Side-chain swaps in a nanobody against a Rhodococcus nitrite reductase subunit

The target was the small subunit of nitrite reductase (NAD(P)H) from an unclassified Rhodococcus.

Target sequence: MSVIDVRIAKLASERLEWTSVCSLSHLITGRGVAVLRSGEQGALFGLVDGTLRAVSNFDLYGCAAVISRGLVGDRKGEPIVLSPFLKQAFSLIDGRALDDESVSLPVYEVYVWAGVVQVRSTGCVVETAS

Starting nanobody, numbered sequentially along the chain: QVQLVESGGGLVQAGGSLRLSCAASGRTFSINEMGWFRQAPGKERDIVAAIRWGDGRTYYADSVKGRFTISRDNAKNTVYLQMNSLKPEDTAVYYCNALYRPGGGISSYASWGQGTQVTVSS

A model of the two together, with the target as the first chain:
């Protein structure tokens, strides 16, 4: 196992740990909250039906961490967020860009205990692009 | 969805006791936590107590430890908050909260009750 392989395995293990990120009472329906986890910035949303979802805060189109400031809505019942810069729509369920099948935001698991919201990665290993 | 109905609020003298109840209905099989929050006028809504459904583990805010007790009745999908030695500072609207994850998925859901007023007079 190379030094690079050990580093990738360590990063994947750290992403599987739960991280406390904010108080449940700080979530306002339809507003995003920027949260930080192990050097990654996420966007956490409380939706009108009570759903709590978290995705990456990084907008690949605008190259900026702005998804938490996006406009929450829906398309045919699927919750979405519109990026504030370039109006791209992303699913809050699976992170996909609705208008570009080749682009998606990472999604995070959300858990709550005793009023504290926690997030973790969905268990995928993050690899450096080519 | 999970619907929550609170009861048991009211006016009480300092040093007195009240017992709040919150009954859950709907898709209750996936509840993993219930609890109580409170919000005083001009203040944020803060956690008071919580109980984990699977193992019964409890949490209490420091301001209520030793005075309040959360308990549950699994057969009725009901949570209770016994509030003893009440103080004027406990005056607030108390909200029941349920957290659930249907099918063990990656989403969490939060349901809130309408709230019940507790007023503690000196």

Every structure and every effect on binding described here came from computation, not from an experiment.

Round 1 made the binder swaps N32->Y + R52->W + Y59->K + N97->I, and predicted affinity fell far below that of the starting design. Binder R52 and Y59 had rested against target W113, with Y59 also meeting target A114, while the two asparagines had only grazed the target. The variant could not be placed reliably, and no single swap could be blamed.

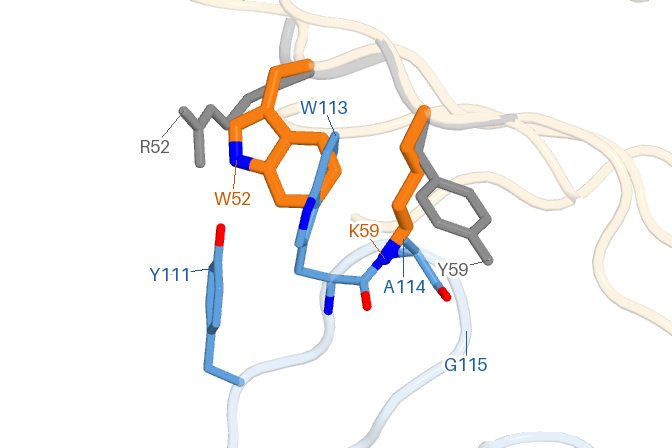
Y59->K and R52->W laid onto the starting pose near target Y111, W113 and A114, with old side chains gray, new ones orange and target residues blue. Dashes in these pictures mark polar contacts in a single prediction; the discussion ignores those that don't recur across predictions.

In round 2, A110->V improved modelled target engagement. The binder's alanine, in CDR3, had formed a backbone hydrogen bond with target G50. Valine kept it and added packing against target G50 and L52, probably because its two extra methyl groups reached nonpolar surface that alanine left uncovered. This design became the current lead.

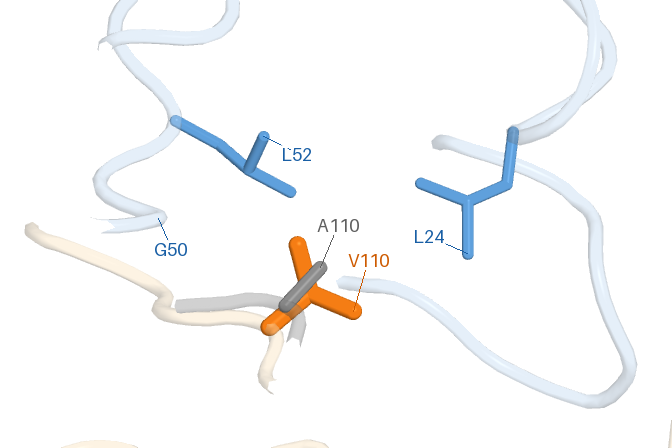
A110->V beside target L24, G50 and L52.

For R52->Y in round 3, computed binding was much weaker than the current lead's. The CDR2 arginine had lain against target W113, whereas tyrosine yielded no dependable binding arrangement. A rigid ring may have been unable to follow the tryptophan surface as a flexible arginine could.

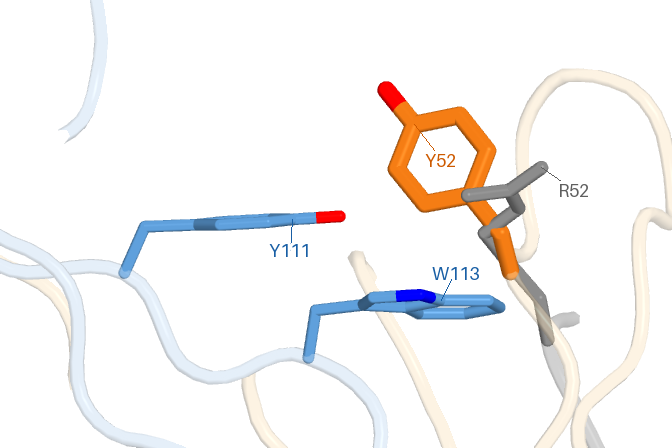
R52->Y near target Y111 and W113.

After R52->N + R57->N + S108->Y + V110->F in round 4, predicted affinity stood far below that of the current lead. These swaps replaced two arginines near target W113 and enlarged two CDR3 residues whose backbones bonded to target L52 and G50. With no trustworthy model of the complex, their separate effects remained unknown.

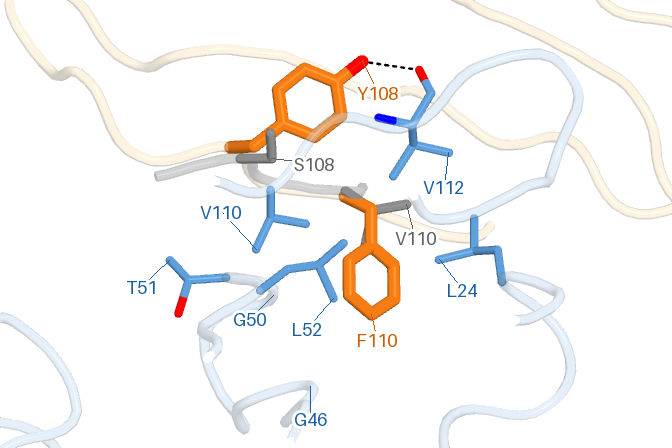
S108->Y and V110->F near target L24, G50, L52 and V110.

Round 5 tried S107->G, which left modelled engagement comparable to the current lead's. The binder's serine had hydrogen-bonded to target R53, while glycine only brushed target L52, R53 and V110. That bond apparently contributed little in this setting, but the swap offered no clear gain and serine stayed.

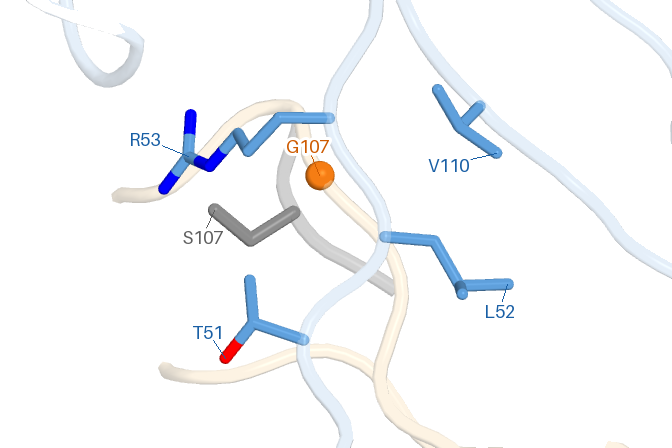
S107->G beside target L52, R53 and V110.

Y59->V, in round 6, gave weaker computed binding. Both side chains at this CDR2 position touched target W113 and A114, but valine presumably covered them less fully than a broad aromatic ring. Elsewhere, binder V110 lost its packing against target G50.

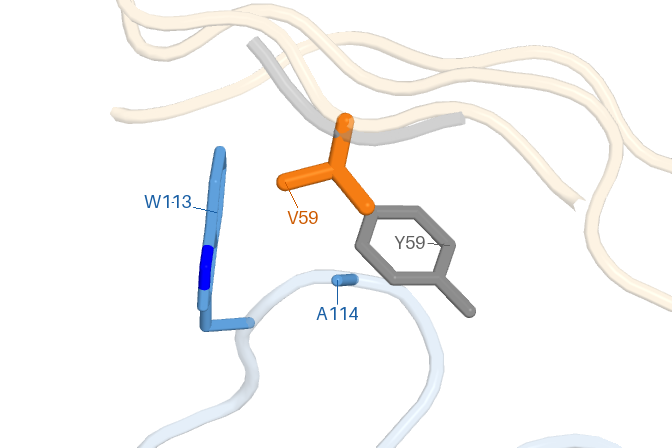
Y59->V with target W113 and A114.

With S108->L in round 7, predicted affinity rose above that of the current lead. Serine had touched target L52 and V110 and hydrogen-bonded to the latter's backbone. Leucine gave up that bond, kept the backbone pairing with target L52 and extended the packing to target Y111 and V112. Binder R52 also gained a hydrogen bond to target Y111, although binder I106 stopped packing against target R53 and E109. Covering this largely hydrophobic patch seemed worth more than serine's polar contact, and leucine was carried forward.

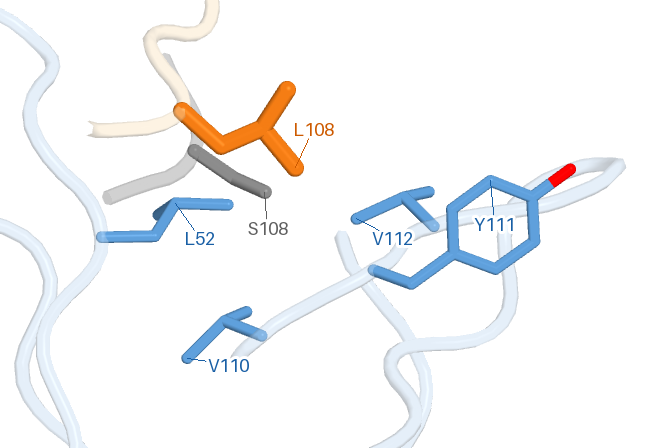
S108->L among target L52, V110, Y111 and V112.

Round 8 repeated S107->G on the leucine-bearing lead, and modelled engagement was reduced. The hydrogen bond to target R53 disappeared again, but now binder Y109 and V110 also lost packing against target G50. Glycine's flexibility may have mattered more beside the new leucine, a reminder that a swap's effect can depend on its neighbours.

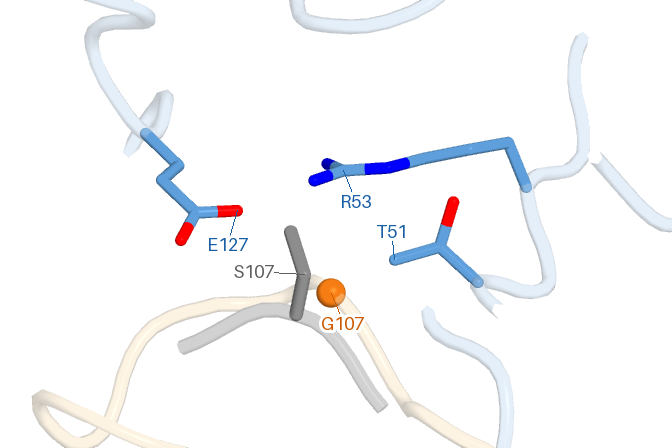
S107->G near target T51 and R53.

For R52->S in round 9, the calculation gave weaker binding. Serine still touched target W113 but lacked arginine's hydrogen bond to target Y111, probably for want of reach. Binder Y109 and V110 also ceased to pack against target G50.

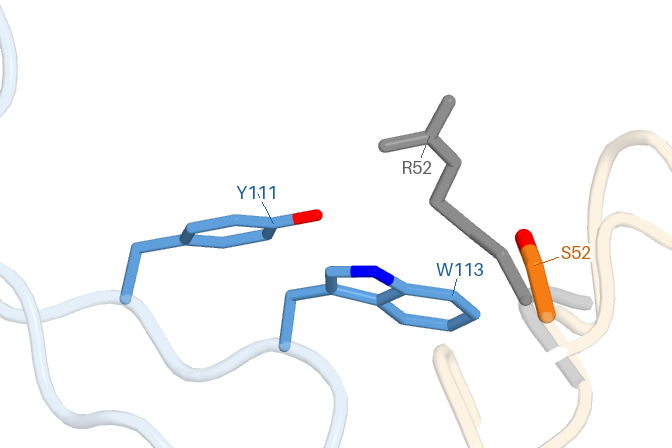
R52->S beside target Y111 and W113.

In round 10, L108->Y put predicted affinity below that of the current lead. Tyrosine met the same four target residues as leucine and kept the backbone bond, and binder I106 regained contact with target R53. The contacts did not explain the decline, though the larger, flatter side chain may have fitted less comfortably.

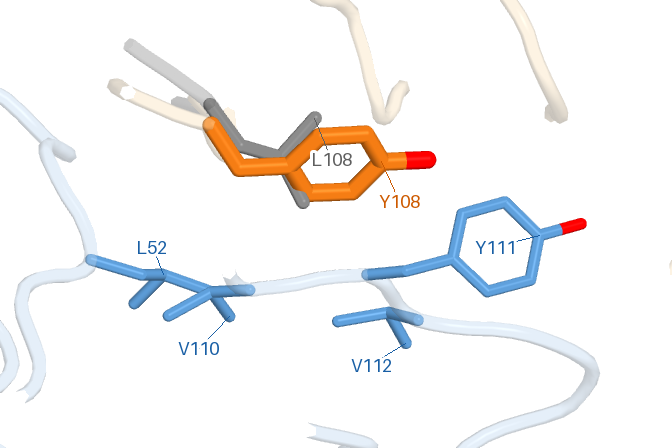
L108->Y among target L52, V110, Y111 and V112.

Round 11 tested L108->T, which reduced modelled engagement. Threonine behaved much like the original serine, bonding to the backbone of target V110 while its packing shrank to target L52. Binder R52 lost its bond to target Y111. Gains elsewhere, including a salt bridge from binder R101 to target E109, did not compensate. Taken together, the variants suggested that binder position 108 suited a medium-sized aliphatic side chain.

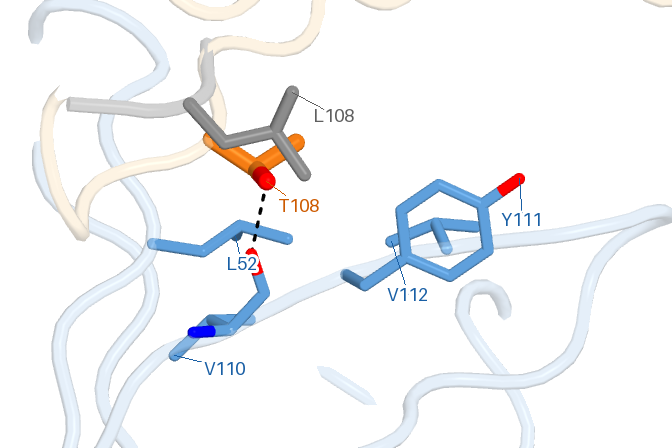
L108->T with target L52, V110, Y111 and V112.

Computed binding for R52->L, in round 12, was much weaker than the current lead's. Leucine stayed against target W113 but could not hydrogen-bond to target Y111. Binder R57 also lost its packing on target W113, as did binder Y109 and V110 on target G50. Since aromatic, small polar and aliphatic replacements had all fared worse, arginine's combination of length, flexibility and a polar tip probably mattered.

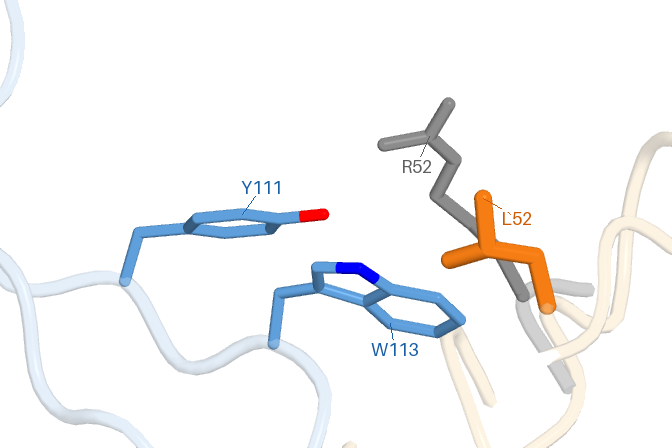
R52->L near target Y111 and W113.

After R57->K in round 13, predicted affinity stood about level with that of the current lead. Lysine leaned on target W113 as arginine had, consistent with one long, positively charged side chain standing in for another. The swap was not kept.

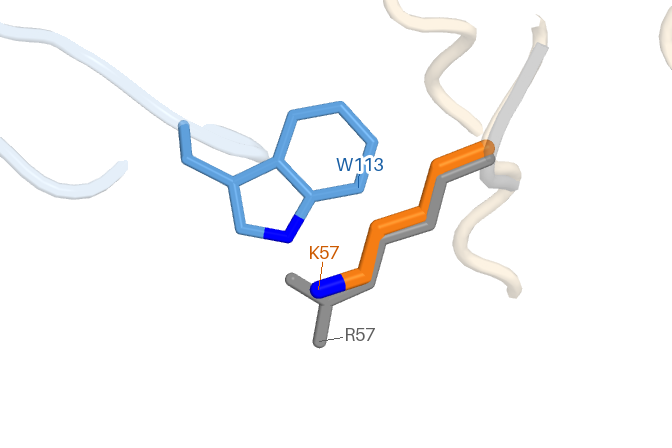
R57->K beside target W113.

Round 14 combined R57->I + L99->I + G103->E + Y109->T, and modelled engagement improved. Binder I57 only skimmed target W113, I99 preserved the contact with target V112, and binder position 103 had no stable target contact before or after. Binder T109 still met target G50 and T51 but no longer D49. Packing also lapsed between binder L108 and target V110, and between binder V110 and target G50. These contacts did not account for the gain, and no swap could be credited alone. All four entered the current lead.

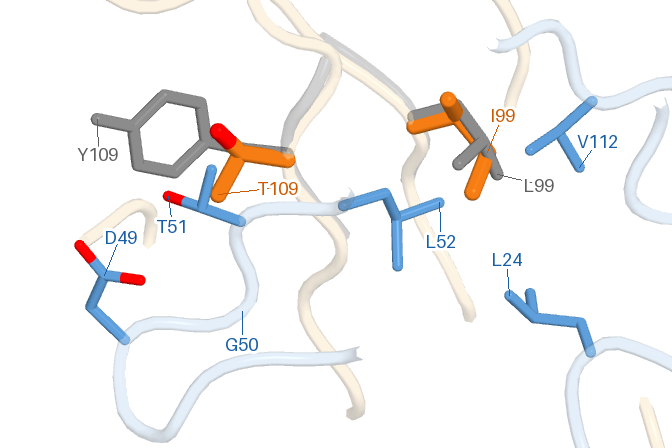
Y109->T and L99->I near target D49, G50, T51 and V112.

For I51->S + I57->L + S107->N + T109->S in round 15, computed binding was essentially unaltered. Binder position 51 stayed at the fringe of target W113, while L57 settled against it. Binder N107 kept the hydrogen bond to target R53 and added packing on target T51, but binder S109 made only glancing contact with target G50 and T51. Gains and losses may have cancelled, and the current lead was retained.

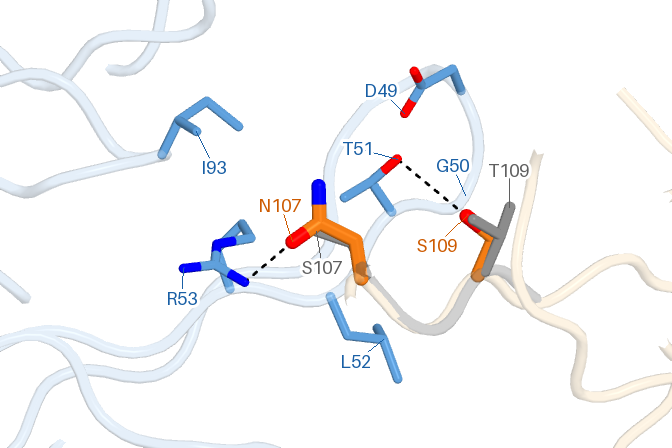
S107->N and T109->S near target G50, T51 and R53.

The best design overall came from round 14 and carried R57->I + L99->I + G103->E + S108->L + Y109->T + A110->V. Its predicted binding was far better than the starting nanobody's, and its interface was modelled with confidence.

Final sequence: QVQLVESGGGLVQAGGSLRLSCAASGRTFSINEMGWFRQAPGKERDIVAAIRWGDGITYYADSVKGRFTISRDNAKNTVYLQMNSLKPEDTAVYYCNAIYRPEGGISLTVSWGQGTQVTVSS

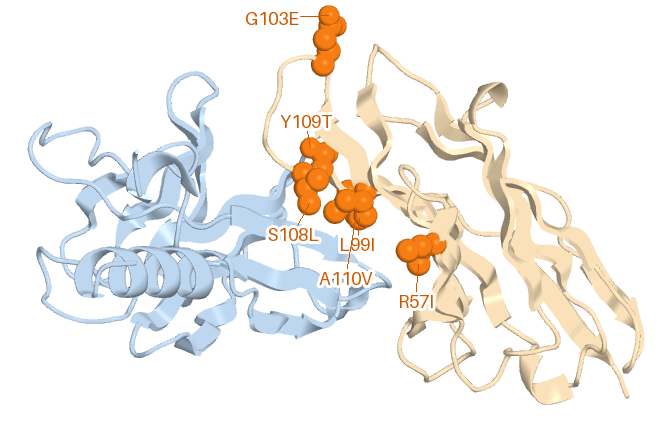
The whole final complex, with the target pale blue, the binder pale orange and side chains that differ from the start as orange spheres.

Against this target, the predictions favored a CDR3 that paired its backbone with target G50 and L52 and covered the nearby surface with moderately sized aliphatic side chains. Leucine at binder position 108 and valine at 110 each helped on their own. A side chain able to hydrogen-bond to target R53 was the safer choice at binder position 107. Around target Y111, W113 and A114, the models preferred arginine at binder position 52 and tyrosine at 59, while position 57 was more tolerant.

Untested binder residues completed the modelled interface: E33 and I47 near target A114, Q1 at target D49, and F37, E44, R45 and W112 along the target helix from L24 to H26. The predictions argued against replacing binder R52, shrinking Y59 to valine, exchanging L108 for a small polar residue or tyrosine, and placing glycine at 107 beside that leucine.